Shaping a minibinder against LptE

The starting design is a helical minibinder of 68 residues that rests its third and fourth helices, and the loop between them, against a largely helical patch of its target. That target is the LPS-assembly lipoprotein LptE from Chromatiales. All structures here are computed, and every effect on binding is a prediction drawn from them, not a measurement.

Target sequence: MMNSRNKKGFFVLALTLFLGACGFHPRGGNGVDASGAGPVFIVGLAPGNLFVRELRHQLQLVDVAVTDDSSEAATVLRLGEIDRKRAVFSVNANNKVVEYEIRLRLPFRIEHPPGRKAEEQYLERRYLAYDPGGQLLGRTREARLRQNDAYREMARQLIQRLARAGGQ

Starting binder: DEEYLREKFPELYEEYERFLEETGDFTEEDREELLEIVLYAVQFGIVKNLDEFKELLREYREEVRRRQ

The two are predicted to dock like this:
């Protein structure tokens, strides 16, 4: 009589392999397809703007071309100024700030095709920036890390909006 | 950018330039990183005055020298 524990062990191993394989397509051809939006012409914020740099990076990761020539664009992406508000979130027993809440708001318009009237849209992000106390350098680096994470998420969401506009 | 610091906070900008002149062992990469750090610290209100600005610069120099 075959031992049923061997069959269960084999099934669990095979299932584990399948789960591992499915988890390794961070930018899959089967995921977000924004190719119909490219090439994209980005205006409103300077090319050196930190959000624009992150957005260009993520567009490259999903193989969406960015053009500096508006006549070549399939989509014009108009970015407004990112509104950043900071408020005290918590203090310690000595009334020193422990956490700040940061609220980011990005207004934007997607013209697909170029010149089509587009409604203004918004991306919003709220996050806490922990103030560890003590050194100013550490506090500044924490703020940079939190902002970079927020920008990465906002860029991901914006690309999803571009994919929908691009004729999907 | 450097222009923002010069226009909005000229006293801090003078200290920033003096600090870079006095600290001759920074690489170009160190200088670029420092500029980003000081701009973030001022914009986020982490540095509120010249004394705190000087402290930030000193902290950065100590970190760079520990990496060497």
């Amino acid at each position: 009589m075959m031992n049923s524990r061997n069959k269960k062990g084999f099934f669990v191993l095979a299932l584990t392999l399948f789960l591992g394989a499915c988890g390794f397509h961070p930018r899959g051809g089967n995921g977000v397809d924004a190719s119909g939006a490219g090439p994209v012409f980005i205006v409103g914020l300077a090319p050196g703007n930190l959000f624009v740099r992150e957005l260009r990076h993520q567009l490259q990761l999903v193989d969406v071309a960015v053009t500096d020539d508006s006549s070549e664009a399939a989509t014009v992406l108009r970015l407004g100024e990112i509104d950043r508000k900071r408020a005290v979130f918590s203090v310690n027993a000595n009334n020193k700030v422990v956490e700040y809440e940061i609220r980011l708001r990005l207004p934007f318009r997607i013209e697909h095709p170029p010149g089509r009237k587009a409604e203004e849209q918004y991306l919003e992000r709220r996050y806490l920036a922990y103030d560890p106390g003590g050194q100013l350098l550490g506090r500044t680096r924490e703020a940079r890390l939190r902002q970079n994470d927020a920008y990465r998420e906002m860029a991901r969401q914006l690309i999803q909006r571009l994919a929908r506009a691009g004729g999907q | 950018d450097e222009e923002y610091l010069r226009e909005k906070f000229p006293e801090l900008y003078e200290e920033y330039e003096r600090f870079l002149e006095e600290t001759g062992d920074f690489t170009e990469e160190d200088r670029e990183e420092l500029l980003e750090i000081v701009l973030y610290a001022v914009q986020f209100g982490i540095v509120k005055n010249l004394d705190e600005f000087k402290e930030l610069l000193r902290e950065y120099r100590e970190e760079v020298r520990r990496r060497q």

The patch mixes nonpolar surface with many arginines. On the binder's third helix, I37, Y40, A41 and F44 lie along the target's stretch from L137 to Q147, with F44 also reaching strand residues R84 and R86. The binder's loop sets I46 against target R139 and T140, and its fourth helix gathers around target L136 and L137. Binder E33 and E63 form salt bridges with target R141, and binder E36 with target R144. Each round changes the running best, initially this design, and is compared with it.

Round 1 tries V47Y+Y60I, and predicted binding is much weaker. Binder V47, in the loop, has no steady contact with the target, while Y60 on the fourth helix only grazes target L137 and R141. Yet the variant cannot be placed reliably on the target. Such sparse contacts do not explain the loss, though these residues may help support the binder's own fold.

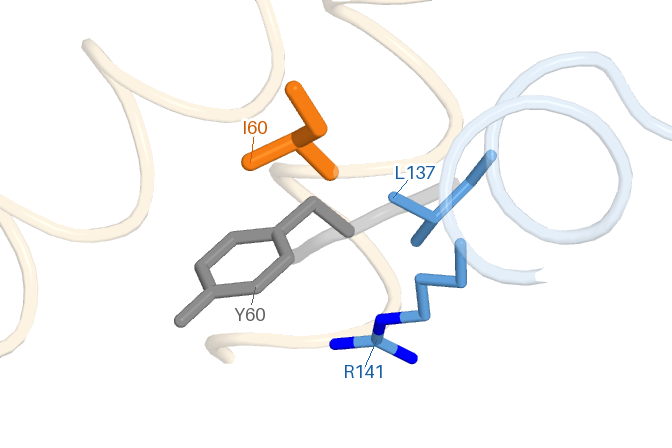
Y60I near target L137 and R141, with the old side chain gray, the new one orange and target residues blue. Each close-up shows one of several predicted models, with close polar atoms joined by dashes; the text follows the consensus of the predictions, so the two can differ.

Round 2 brings Y40F+F44Y, which is favored by the calculation. Without its hydroxyl, binder residue 40 gives up a hydrogen bond to target Q147 and a contact with L50, but it now lies against T140 and A143 as well as R144 and Q147. Binder Y44 keeps its predecessor's packing on target R84 and A143, and its backbone hydrogen bond moves from R86 to R84. A plain ring may suit the nonpolar parts of the target helix, although either change could account for the gain. The pair becomes the running best.

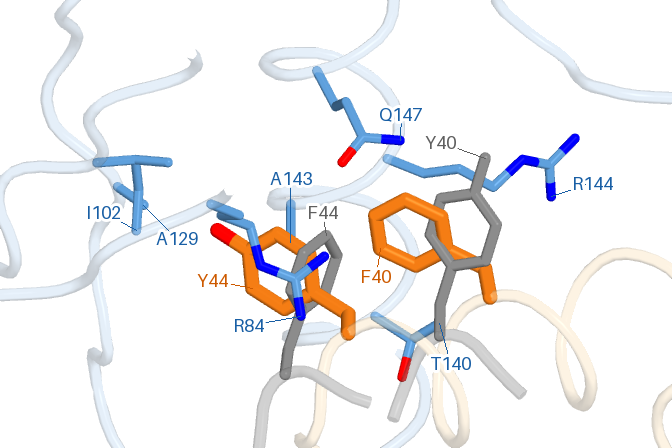
Y40F+F44Y with target R84, I102, T140, A143, R144 and Q147.

With E33M+E36R in round 3, predicted affinity falls sharply. These glutamates on the binder's third helix pair with target R141 and R144, and the variant has no dependable bound position. Removing both negative charges and adding a positive one plausibly turns attraction into repulsion.

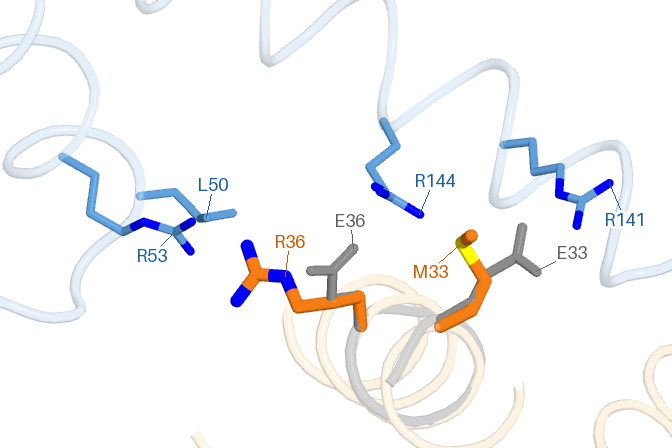
E33M+E36R laid onto the earlier design's pose, with target R53, R141 and R144.

Round 4, A41K+E63V, is strongly disfavored by the calculation. Binder A41 fits against target T140, while E63 touches L137 and pairs with R141. The model finds no convincing arrangement for the variant. A long, charged lysine may not fit where a methyl group sits, and valine cannot make a salt bridge, so either could be responsible.

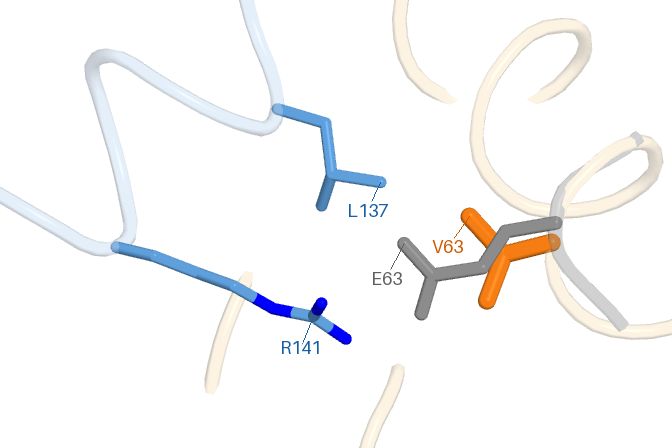
E63V laid onto the earlier design's pose, with target L137 and R141.

In round 5, F40L+L56V is predicted to weaken binding. The binder's F40 ring spans target T140, A143, R144 and Q147, whereas leucine reaches only R144. On the fourth helix, shortening L56 to valine keeps target L136 but lets go of L137. Neighboring residues pick up some contacts, apparently too little to offset the reduced coverage.

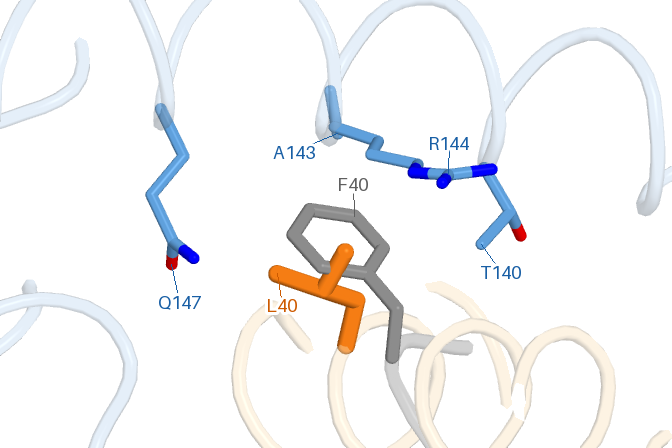
F40L with target T140, A143, R144 and Q147.

Round 6 tests E33F+E52A, a pair predicted to be very harmful. Binder residue 33 trades its salt bridge to target R141 for packing against R144, and the alanine at 52 hardly reaches target L136. Binder Y44 gains contacts with target R86 and I102, without rescuing the design. A ring may sit poorly at this charged edge, or the lost cover over L136 may matter more.

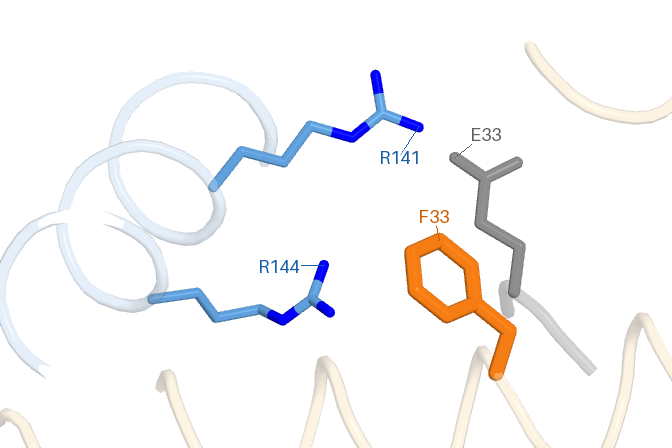
E33F with target R141 and R144.

For E59H+Y60Q in round 7, predicted binding is far weaker. Binder E59 lies against target Q135 and L136 and hydrogen bonds to the backbone of L136 and L137. A carboxylate is well suited to accepting such bonds near the start of a helix, and histidine may be a poor substitute. No reliable complex emerges, however, and binder Y60 is again replaced, so the cause stays open.

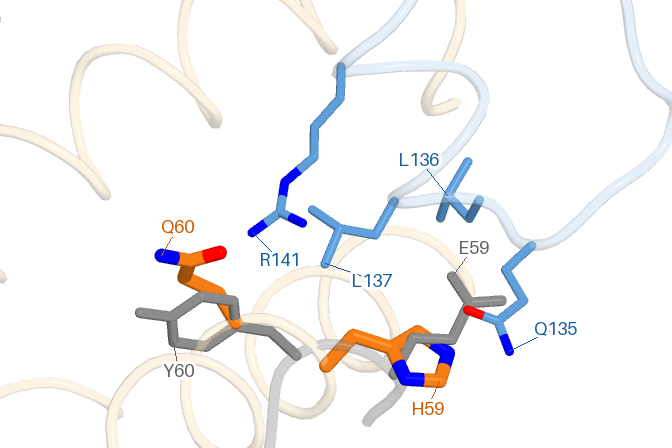
E59H+Y60Q with target Q135, L136, L137 and R141.

Round 8 makes I46L+E52Q, and predicted affinity rises. In the running best, the binder's loop residue I46 touches only target T140, while leucine also reaches R139. Binder Q52 rests on target L136 as the glutamate does, and Y44 adds packing on target R86 and I102. Leucine's different branching may seat the loop better, and a neutral amide may be more comfortable beside L136. Both changes are carried forward.

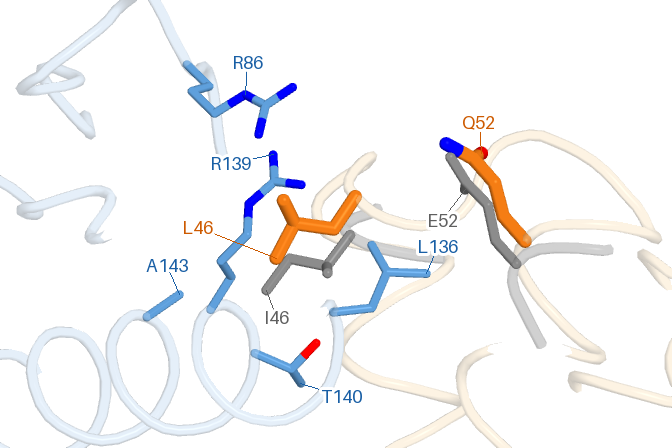
I46L+E52Q with target R86, L136, R139, T140 and A143.

Round 9 pairs E17R+Q52E and is disfavored by the calculation. Residue 17, on the binder's second helix, has no lasting target contact in either form, and residue 52 stays against target L136. The contacts offer no explanation. The result fits a preference for glutamine at 52, but the distant charge reversal could also contribute.

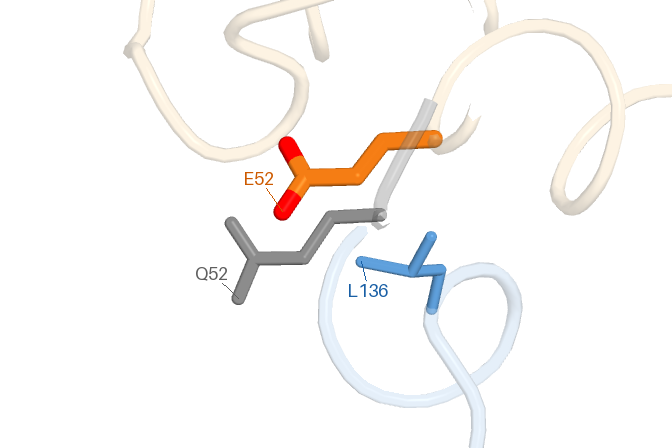
Q52E beside target L136.

Round 10 tries F40Y+L56F, and predicted affinity drops steeply. Binder Y40 hydrogen bonds to target Q147 and the backbone of A143, and F56 adds T140 to its contacts with target L136 and L137. Meanwhile binder Y44 loses its packing on target R86, I102 and A143. The larger side chains may shift the binder enough to unseat that ring, a cost the new hydrogen bonds do not appear to repay.

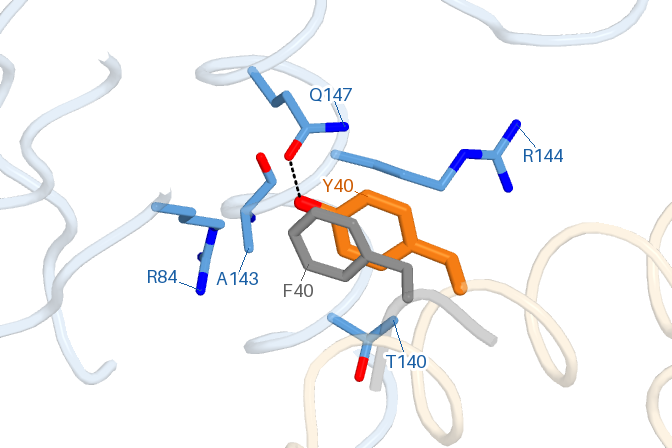
F40Y with target R84, T140, A143, R144 and Q147.

In round 11, Y44R+L46R is predicted to weaken binding greatly. Binder Y44 nestles among target R84, R86, I102 and A143, with L46 next door on R139 and T140. With arginines in their place, the model cannot settle on a binding position. The likely trouble is both lost packing and positive charge pushed toward an already positive surface.

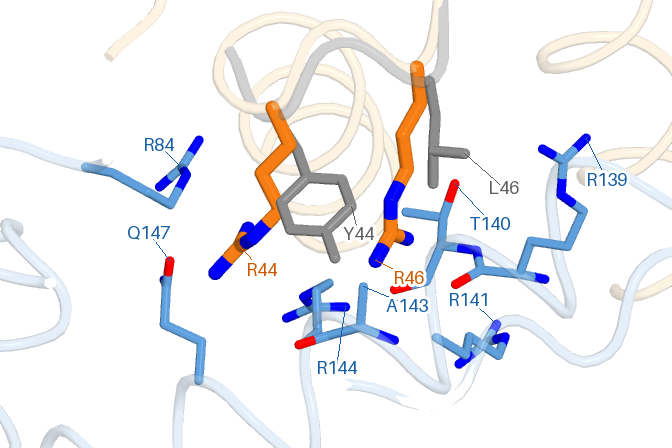
Y44R+L46R laid onto the earlier design's pose, with target R84, R139, T140 and A143.

Round 12, L46F+E55K, gives much weaker predicted binding. Phenylalanine at binder position 46 leaves target R139 and T140 for A143, and the lysine at 55 leaves L136 to skim G134. Binder A41 also loses target T140, Y44 loses R86, and E36 loses a salt bridge it has in the running best with target R53. Such scattered losses suggest that the whole binder sits differently.

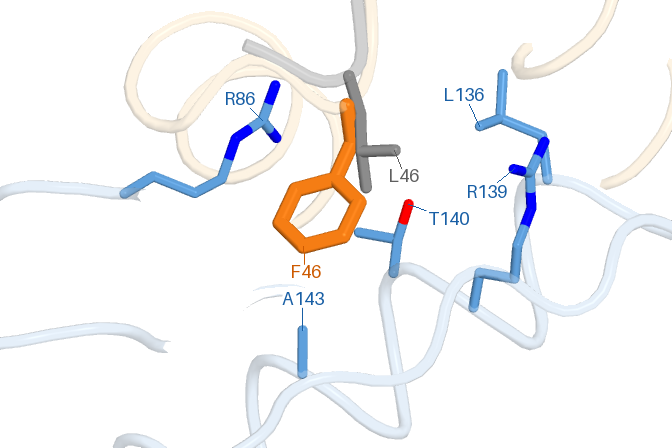
L46F with target R86, L136, R139, T140 and A143.

Q43E+L46K, in round 13, is predicted to be harmful. Binder Q43, on the third helix, makes a backbone hydrogen bond to target R84, but the glutamate here only brushes R84 and L50. Lysine at 46 replaces packing on target R139 and T140 with a positive charge close to R139. Binder A41 and Y44 lose contacts too. Repulsion at 46 is a plausible cause, though this pair alone cannot establish it.

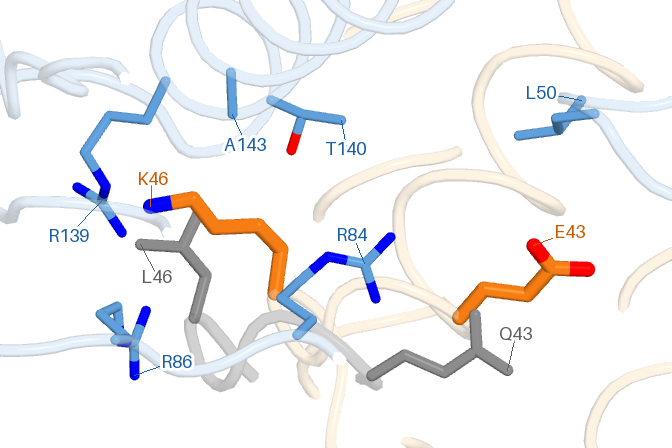
Q43E+L46K with target L50, R84, R139 and T140.

With E33Q+F40S in round 14, predicted affinity falls. Binder Q33 has only a glancing contact with target R141 in place of the salt bridge. Serine at 40 hydrogen bonds to target R144 but cannot cover the helix as the ring does. Binder Y44 shifts toward target R144 and Q147 and away from R86 and I102, as though filling the vacancy at the expense of its own site.

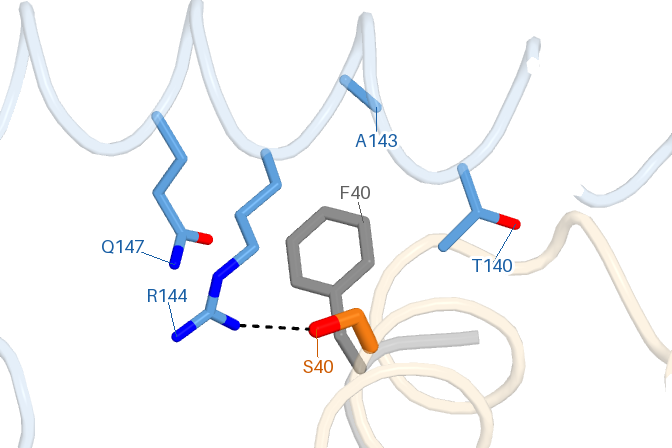
F40S with target T140, A143, R144 and Q147.

Round 15 combines E33Q+Q43N, and predicted binding is essentially unchanged. The salt bridge to target R141 disappears again, while binder N43 preserves the backbone hydrogen bond to target R84. The bridge from binder residue 33 therefore looks dispensable, which points to F40S as the likelier problem in round 14. The running best stays as it is.

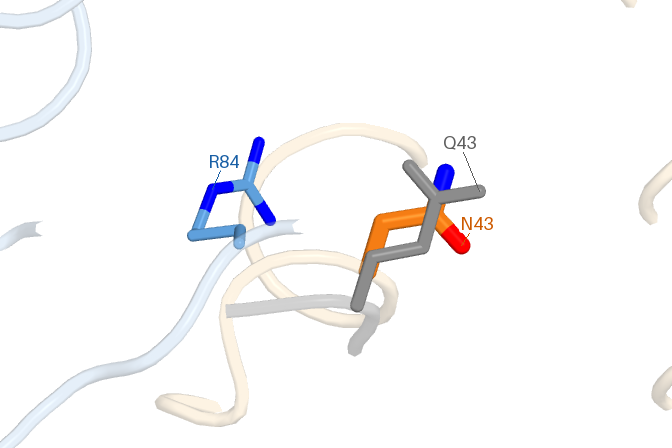
Q43N beside target R84.

Round 16 introduces E36S+L46M, which is predicted to weaken binding. Binder E36 forms salt bridges with target R53 and R144, whereas serine offers only a hydrogen bond to R144. Methionine at 46 keeps target R139 and T140 and adds L136, although binder A41 slips off T140. With the loop's packing largely preserved, the missing charge is the more obvious suspect.

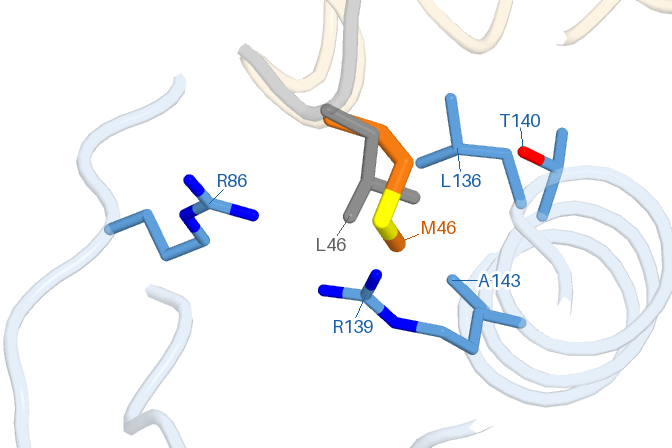
L46M with target R86, L136, R139, T140 and A143.

In round 17, E33Y+A41Q is heavily disfavored by the calculation. The changes remove the binder's salt bridge from 33 to target R141 and enlarge the alanine facing target T140, leaving no trustworthy model of the complex. Since losing that bridge is tolerated in round 15, crowding at 41 is a reasonable inference, echoing round 4. The bulky tyrosine may share the blame.

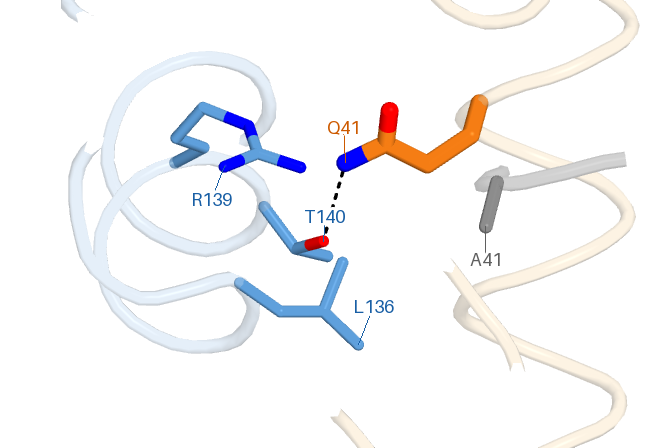
A41Q with target L136, R139 and T140.

Round 18 tries Y4K+Q43E, and predicted binding is stronger. Residue 4, on the binder's first helix, makes no steady target contact before or after, and binder E43 keeps the backbone hydrogen bond to target R84. The contacts do not explain the gain, although extra negative charge near the target's arginines may help. Q43E's presence here also makes L46K the likelier liability in round 13. This pair joins the running best.

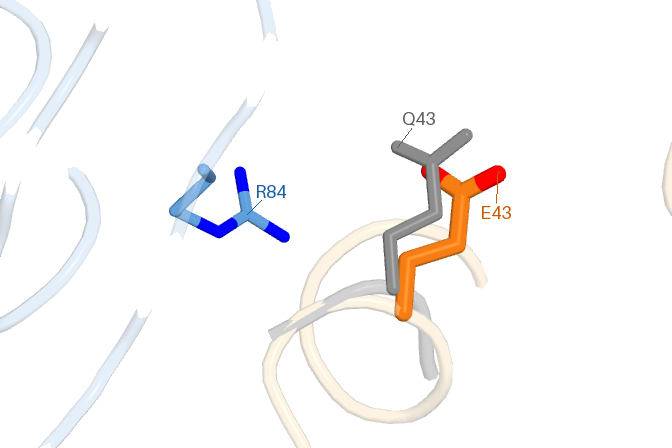
Q43E beside target R84.

The best design overall carries Y4K+Y40F+Q43E+F44Y+I46L+E52Q. Its predicted binding is much stronger than the starting design's, and its interface is modeled with confidence.

Final binder: DEEKLREKFPELYEEYERFLEETGDFTEEDREELLEIVLFAVEYGLVKNLDQFKELLREYREEVRRRQ

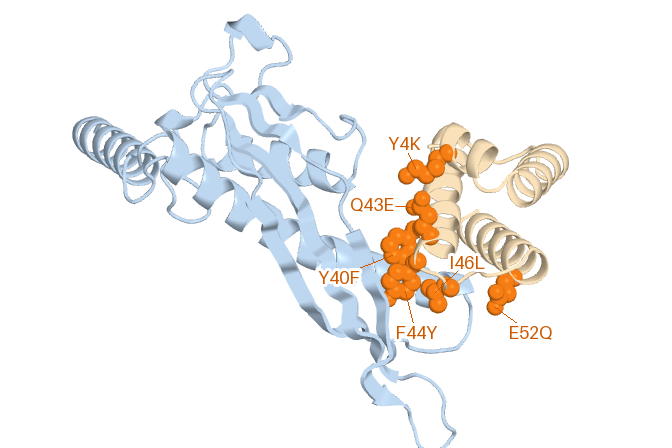
The whole final complex, with the target pale blue, the binder pale orange and side chains that differ from the start as orange spheres.

Because changes come in pairs, the preferences at single positions remain inferences. The predictions favor a closely fitted core on the binder: phenylalanine at 40 along the target helix from T140 to Q147, a small alanine at 41 against T140, tyrosine at 44 among target R84, R86, I102 and A143, and leucine at 46 on target R139 and T140. Around target L136 and L137, they favor keeping the binder's I37, Q52, E55 and L56, with E59 accepting backbone hydrogen bonds.

At the rim, the predictions favor glutamates facing the target's arginines, with binder E36 toward R53 and R144, E63 toward R141 and E43 near R84, while position 33 appears to tolerate glutamine. They argue against positive charge at binder positions 36, 41, 44 and 46, bulk at 33 or 41, a smaller side chain at 40, resizing L56, and assuming that V47 and Y60 are free to change because they have little contact with the target.